The starting design was a 119-residue nanobody, modelled with all three of its CDR loops against a DUF2533 domain-containing protein from Bacillus sp. V5-8f. All structures and outcomes here were computed, not measured.

Target sequence: MSVHKDLIKHANKQHRTYKQFEALDEQRERYIDEAVSLCQQDKPFTTDKINEVTDKINLLATLRVVPSRKHVTPEMIKEYVNKFSSK

Starting nanobody: QVQLVESGGGLVQPGGSLRLSCAASGFISRYAIMYWVRQAPGKGPEWLSHMLLINGSKKYTDSVKGRFTISRDNAKNTLYLQMNSLKPDDTAVYYCVADLGFSTDTDYWGQGTQVTVSS

Predicted starting complex, target first:
């Protein structure tokens, strides 16, 4: 198999992996939006959906093509929301 | 990867003004918080101001309130610090710092820009 064909195959895989990451990261951001909104309204919220997506991203990141993401705790959401009003 | 590059520092007389710039690249999170921090010779870092990127909310430490203004040009992805009524005590290296909040544990620091206020 020629080196040229190997290079194209590798580049296509990296592109697909990056597109998967973009979709997951956008989904993760939407779940963060939900948690922040509920926290601002003093309503119950969790970070479970955020972290389910974080785990999927981090599994994909083992391919060393896309960055990893950290897990989000309810305390992190509360700390961020507190900055809206007093800081 | 996020990179921050400060500029606009220099030598200025007391009472003078300077505008610092922080050019950012690689930023993707709307939940980021941008900071201005300074470090005077022989002292620890001092937080001056921050801005929440999501809504533009701003805050200042008391020592610079009314003299310094943080702002952002979204089109250029650039953060500014307008410094007026400068005093010798404002002499320091000024850093732009990005907290990507929910994305990574790493805060990103620029290289710093020197501001010297002296007659």
């Amino acid at each position: 198999m020629s080196v040229h064909k190997d290079l194209i195959k590798h580049a296509n895989k990296q592109h697909r992996t990056y597109k998967q990451f973009e979709a997951l990261d956008e989904q993760r951001e939407r779940y963060i939006d939900e948690a922040v909104s509920l926290c601002q309204q003093d309503k119950p919220f969790t970070t479970d959906k955020i972290n389910e997506v974080t785990d999927k991203i981090n599994l994909l990141a083992t391919l060393r093509v896309v960055p990893s993401r950290k897990h989000v705790t309810p305390e992190m959401i509360k700390e961020y929301v507190n900055k809206f009003s007093s800081k | 990867q996020v990179q921050l590059v400060e500029s606009g520092g220099g030598l200025v007389q007391p009472g003078g003004s300077l505008r610092l710039s922080c050019a950012a690249s690689g930023f993707i999170s709307r939940y980021a918080i941008m900071y201005w921090v300074r470090q005077a010779p022989g002292k620890g870092p001092e937080w001056l101001s921050h801005m929440l990127l999501i809504n533009g909310s701003k805050k200042y430490t008391d020592s610079v309130k009314g003299r310094f203004t943080i702002s952002r040009d979204n089109a250029k992805n650039t953060l500014y610090l307008q410094m007026n009524s400068l005093k010798p005590d404002d002499t320091a290296v000024y850093y732009c710092v990005a907290d990507l909040g929910f994305s990574t544990d790493t805060d990103y620091w620029g290289q710093g820009t020197q501001v010297t206020v002296s007659s």

Residues are numbered sequentially along each chain, not by an antibody scheme. In CDR3, Phe102 lay against a hydrophobic patch of the target formed by Ile32, Val72, Met76, Ile77 and Tyr80. Its neighbors followed a target loop, making backbone hydrogen bonds to Lys70, which also formed a salt bridge with the binder's Asp105. In CDR1, Arg30 and Tyr31 faced a target helix bearing Glu29 and Asp33, while CDR2 covered the target's Tyr80, Lys83 and Phe84. Each round mutated the best nanobody so far, called the template, and was ranked against it.

The first round changed tyrosine 35 to glutamate and serine 103 to glycine, and ranked about the same. Position 35 had no steady contact either way. Gly103 gave up packing on the target's Arg69 but kept the backbone hydrogen bond to Lys70, which needs no side chain.

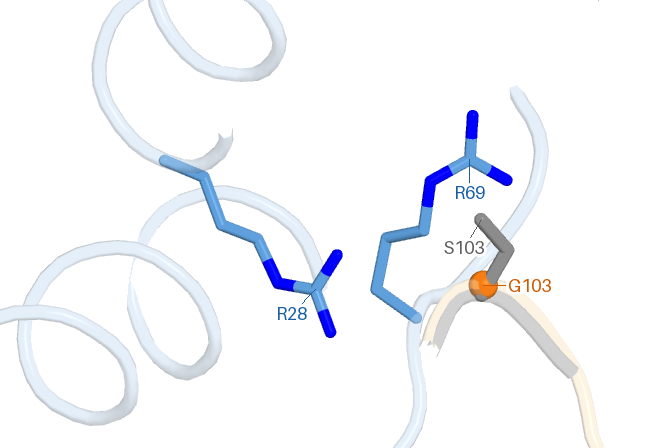
Serine 103 to glycine near the target's Arg28 and Arg69, with the old side chain gray, the new one orange and target residues blue. Throughout, dashed lines are the polar contacts of just the one model drawn; the discussion ignores those that don't recur across predictions.

Mutating isoleucine 54 to tyrosine in CDR2 also left the ranking about level. The larger ring reached the target's Val36 as well as Tyr80 and Phe84, but the extra contact brought no clear gain, and the template stayed.

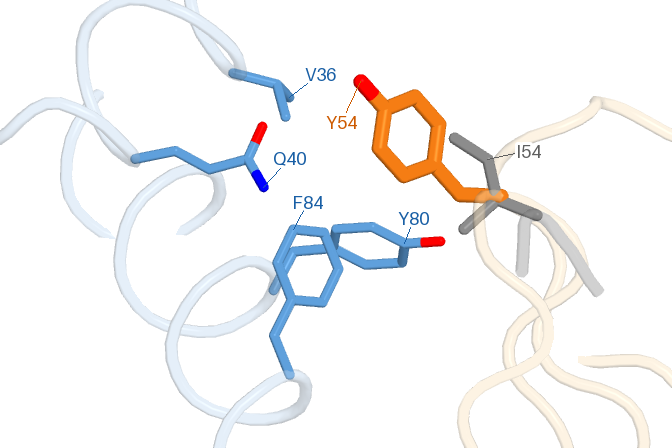
Isoleucine 54 to tyrosine, with the target's Val36, Tyr80 and Phe84.

Round three combined tyrosine 35 to serine, histidine 50 to phenylalanine and phenylalanine 102 to tryptophan. It ranked worse. Positions 35 and 50 made no steady target contact before or after, while Trp102 stayed on the hydrophobic patch but lost the target's Met76.

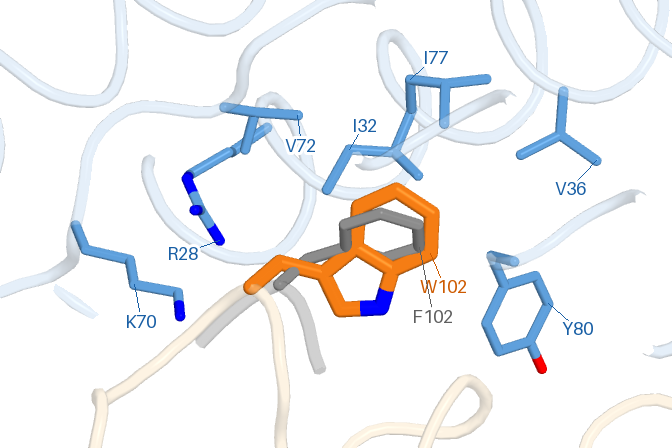
Phenylalanine 102 to tryptophan, with the target's Ile32, Val72, Ile77 and Tyr80.

On its own, phenylalanine 102 to tryptophan ranked worse too. The complex could not be modelled with confidence, so the contacts offered no explanation, but this substitution was enough to do harm. The double ring may have been too bulky for the patch.

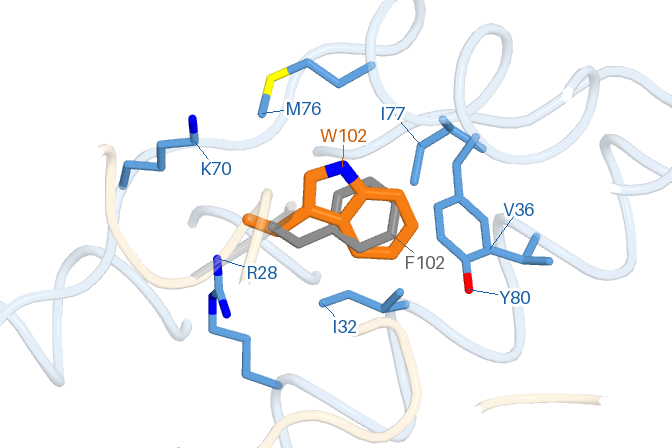
Phenylalanine 102 to tryptophan, with the target's Ile32, Met76, Ile77 and Tyr80.

Next came phenylalanine 102 to tyrosine with serine 103 to tryptophan, a pair that ranked far worse. No reliable placement emerged. A hydroxyl on a hydrophobic patch and a large ring beside the target's loop were both plausible causes.

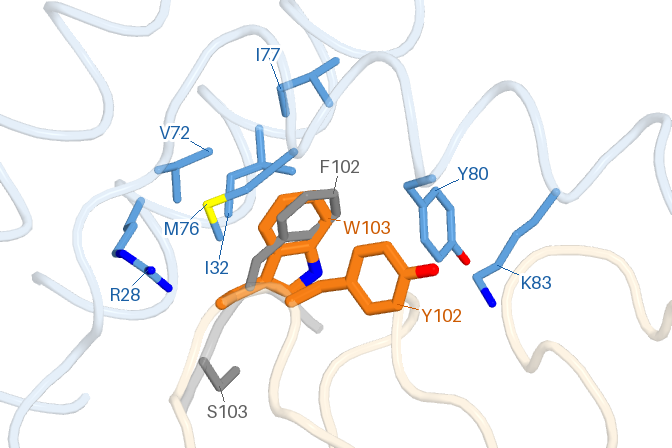
Phenylalanine 102 to tyrosine and serine 103 to tryptophan, with the target's Arg28, Ile32 and Tyr80.

With serine 29 to threonine and phenylalanine 102 to isoleucine, the design again ranked far worse. Its position on the target was uncertain. Since Ser29 had only grazed the target's Glu29, the likelier cause was the loss of the flat ring at 102, which a short, branched side chain may have replaced poorly.

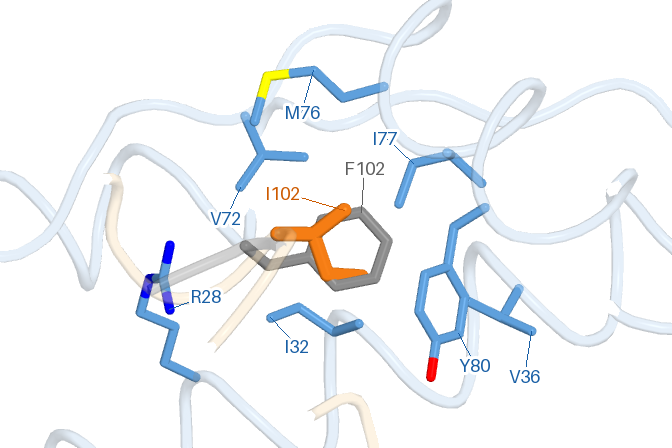
Phenylalanine 102 to isoleucine, with the target's Ile32, Val72, Met76 and Tyr80.

Round seven changed isoleucine 28 to asparagine and tyrosine 31 to asparagine in CDR1, and ranked worse. Position 28 remained without a steady contact. Asn31 hydrogen-bonded to the target's Asp33 and Tyr80 but lost the packing on Ile32, Asp33 and Val36, suggesting that it covered too little of the helix. The binder's Arg30 also lost its salt bridge to Glu29.

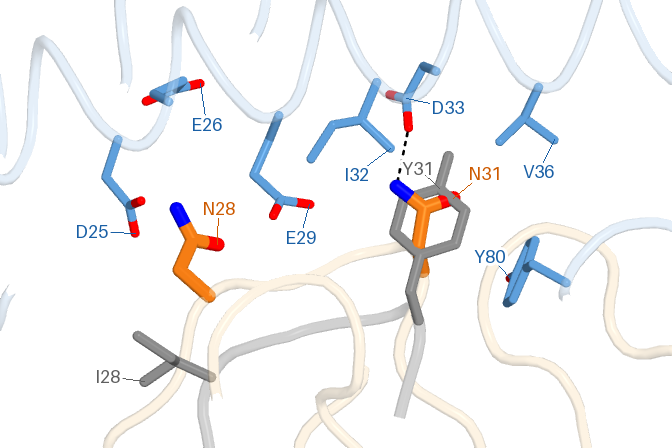
Tyrosine 31 to asparagine and isoleucine 28 to asparagine, with the target's Glu29, Ile32 and Asp33.

Glycine 101 to valine, in CDR3, ranked better. The backbone hydrogen bond to the target's Lys70 survived, and the new side chain packed on Tyr80. Valine probably helped by putting hydrophobic surface where glycine had none, and it may also have stiffened the loop. This design became the template.

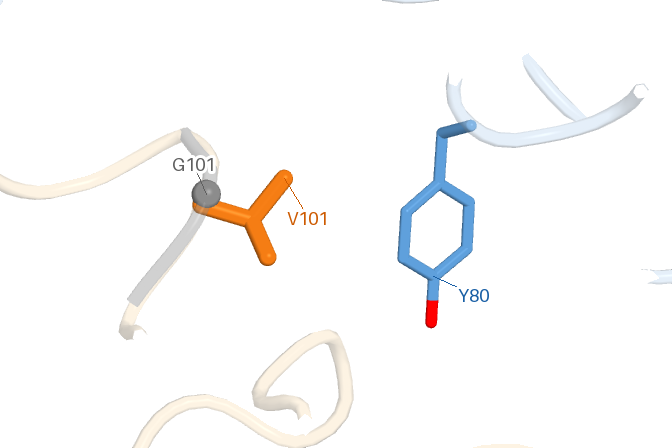
Glycine 101 to valine, beside the target's Tyr80.

Round nine paired phenylalanine 102 to tyrosine with aspartate 105 to alanine and ranked far worse. Tyr102 no longer packed on the target's Tyr80, and Ala105 could not form the salt bridge to Lys70. The loop's contacts shifted too, with Ser103 letting go as Thr104 settled on the target's Ser68, Arg69 and Lys70. Either mutation could have been responsible.

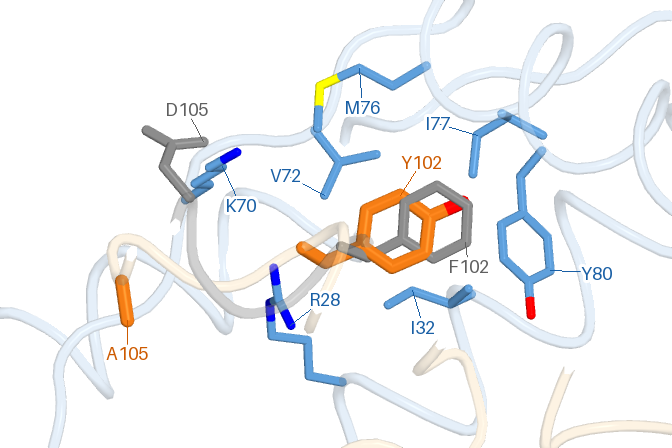
Phenylalanine 102 to tyrosine and aspartate 105 to alanine, with the target's Ile32, Lys70 and Tyr80.

A worse ranking followed tyrosine 31 to tryptophan plus leucine 52 to tyrosine. Trp31 simply reproduced the old contacts. Tyr52 lost the target's Lys83, as did the binder's Ile33, and Ile54 came off Tyr80. The bigger rings may have held the nanobody away from that helix.

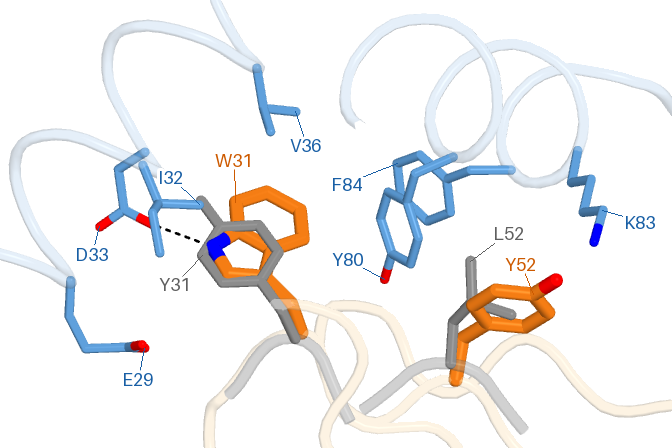
Tyrosine 31 to tryptophan and leucine 52 to tyrosine, with the target's Asp33, Tyr80, Lys83 and Phe84.

Asparagine 55 to serine and threonine 104 to glycine together ranked worse. Both original residues had only brushed the target, and Gly104 even gained a backbone hydrogen bond to Lys70. The cost may have been indirect: the binder's Ile33 traded Tyr80 and Lys83 for Phe84, and Tyr31 lost its backbone bond to Tyr80.

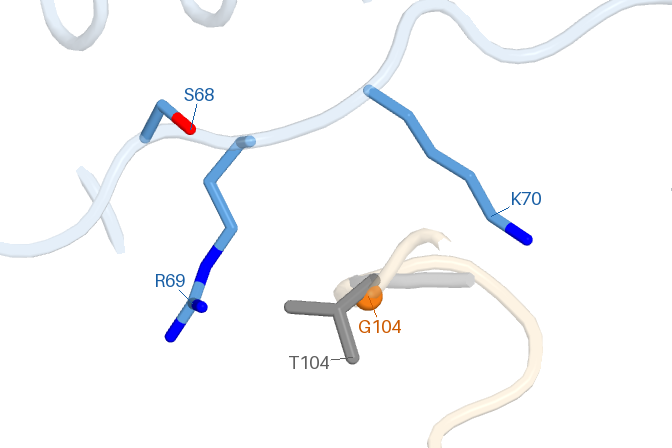
Threonine 104 to glycine, with the target's Ser68, Arg69 and Lys70.

Round twelve brought tyrosine 31 to histidine, valine 101 to threonine and serine 103 to glutamine, and the ranking hardly moved. His31 hydrogen-bonded to both Glu29 and Asp33 on the target but no longer reached Val36, and the binder's Arg30 lost its bridge to Glu29. Thr101 and Gln103 kept their predecessors' contacts. None of these was carried forward.

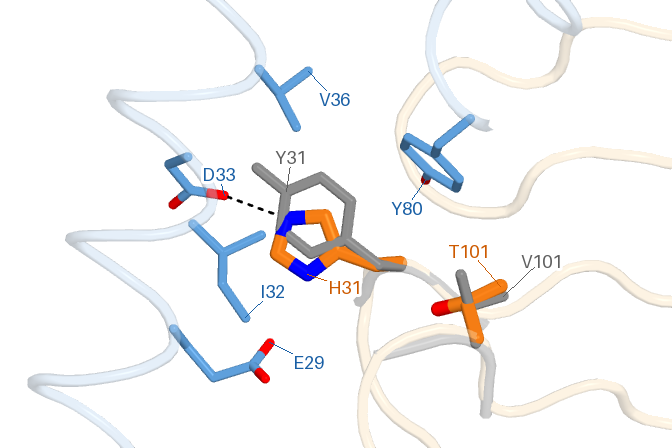
Tyrosine 31 to histidine and valine 101 to threonine, with the target's Glu29, Asp33 and Tyr80.

When tyrosine 31 to histidine came with serine 57 to alanine, the design ranked better. His31 again bonded to both target acids, taking over from Arg30 at Glu29, and packed on Glu29, Ile32 and Tyr80. A small ring with polar nitrogens seemed to suit this part acidic, part hydrophobic surface. In CDR2, Ala57 packed on the target's Phe84, where serine had made no steady contact, and Lys58 gained a backbone bond to the target's Ser86. The credit could not be divided, and both mutations entered the template.

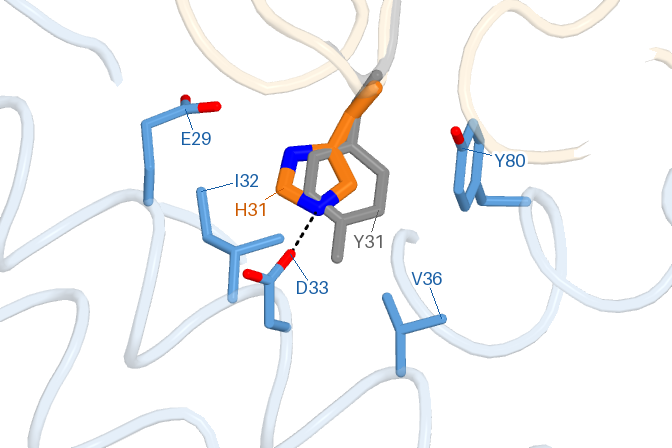
Tyrosine 31 to histidine, with the target's Glu29, Ile32, Asp33 and Tyr80.

Changing arginine 30 to lysine and leucine 52 to glutamate made the design rank far worse. Lys30 kept the salt bridge to the target's Asp33, but both it and His31 lost touch with Glu29. Glu52 held only Phe84, giving up Tyr80 and Lys83. Even with that target lysine nearby, a charge was probably ill suited to this largely aromatic surface.

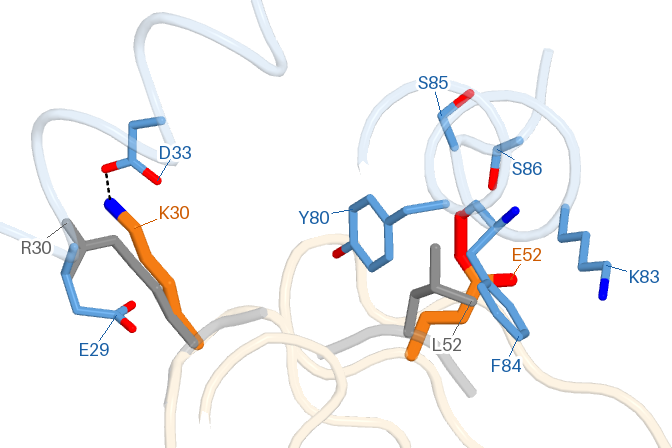
Arginine 30 to lysine and leucine 52 to glutamate, with the target's Glu29, Asp33, Tyr80 and Phe84.

Round fifteen changed leucine 52 to valine, isoleucine 54 to leucine and serine 103 to glutamine. It ranked better. Val52 kept the target's Tyr80, Lys83 and Phe84, while Leu54 touched the target only lightly. Gln103 still packed on Arg69 but lost the backbone bond to Lys70, and Lys58 lost its bond to Ser86. The binder's Ile33 and His50 now packed on Lys83, with His50 also hydrogen-bonding to its backbone. The smaller valine may have let them approach, though no mutation was tested alone. All three joined the template.

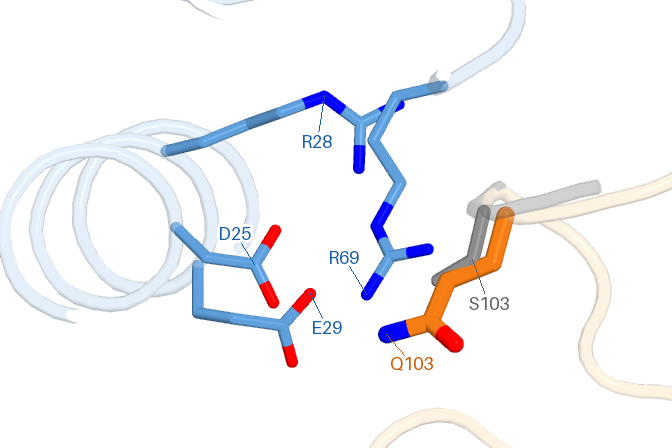
Serine 103 to glutamine, with the target's Arg28 and Arg69.

Serine 29 to glutamate, leucine 54 to phenylalanine and phenylalanine 102 to tyrosine together ranked far worse. The binder's Ser29 had hydrogen-bonded to the target's Glu29, so its replacement put negative charges side by side, and His31 lost that target residue too. Phe54 made only glancing contact. Tyr102 kept the contacts of phenylalanine, although burying its hydroxyl may have carried a cost.

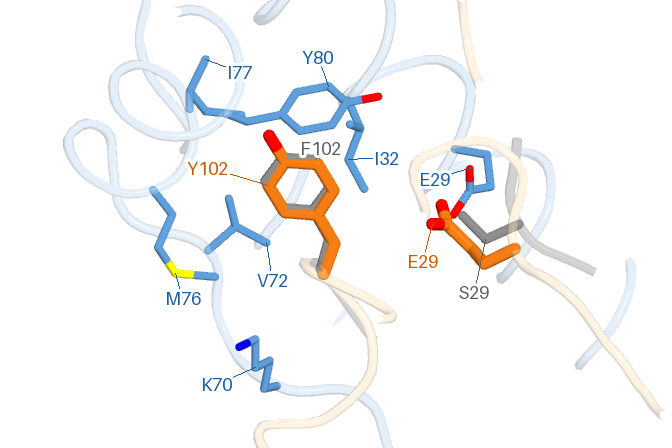
Phenylalanine 102 to tyrosine and serine 29 to glutamate, with the target's Glu29, Ile32 and Tyr80.

The best design was therefore the template from round fifteen, carrying His31, Val52, Leu54, Ala57, Val101 and Gln103. It ranked far better than the start, and its predicted interface was confident.

Final nanobody: QVQLVESGGGLVQPGGSLRLSCAASGFISRHAIMYWVRQAPGKGPEWLSHMVLLNGAKKYTDSVKGRFTISRDNAKNTLYLQMNSLKPDDTAVYYCVADLVFQTDTDYWGQGTQVTVSS

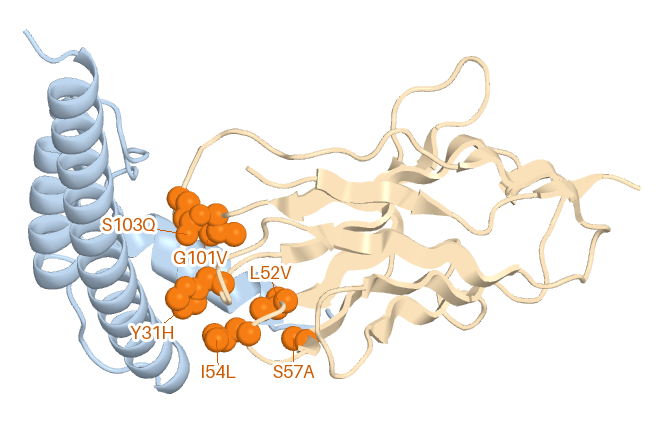
The final complex, with the target pale blue, the binder pale orange and side chains that differ from the start as orange spheres.

For this target, the predictions favor phenylalanine at binder position 102, on the hydrophobic patch around Ile32 and Tyr80. Every design with tryptophan, tyrosine or isoleucine there ranked worse, though only tryptophan was tested alone. Beside it, they favor a small branched side chain at 101 to cover the target's Tyr80, with valine the one gain traced to a single mutation. The best design also kept Asp105 paired with the target's Lys70.

The target's acidic Glu29 and Asp33 appear to want hydrogen-bond donors and positive charge, supplied by the binder's Ser29, Arg30 and His31. Its Tyr80, Lys83 and Phe84 appear to want compact hydrophobic partners such as Ile33, Val52 and Ala57, with His50 bonding alongside. Binder positions 54 and 103 seem more tolerant. On the evidence of combined mutations, the predictions argue against an acid at 29, a charge or large ring at 52, and removing the acid at 105.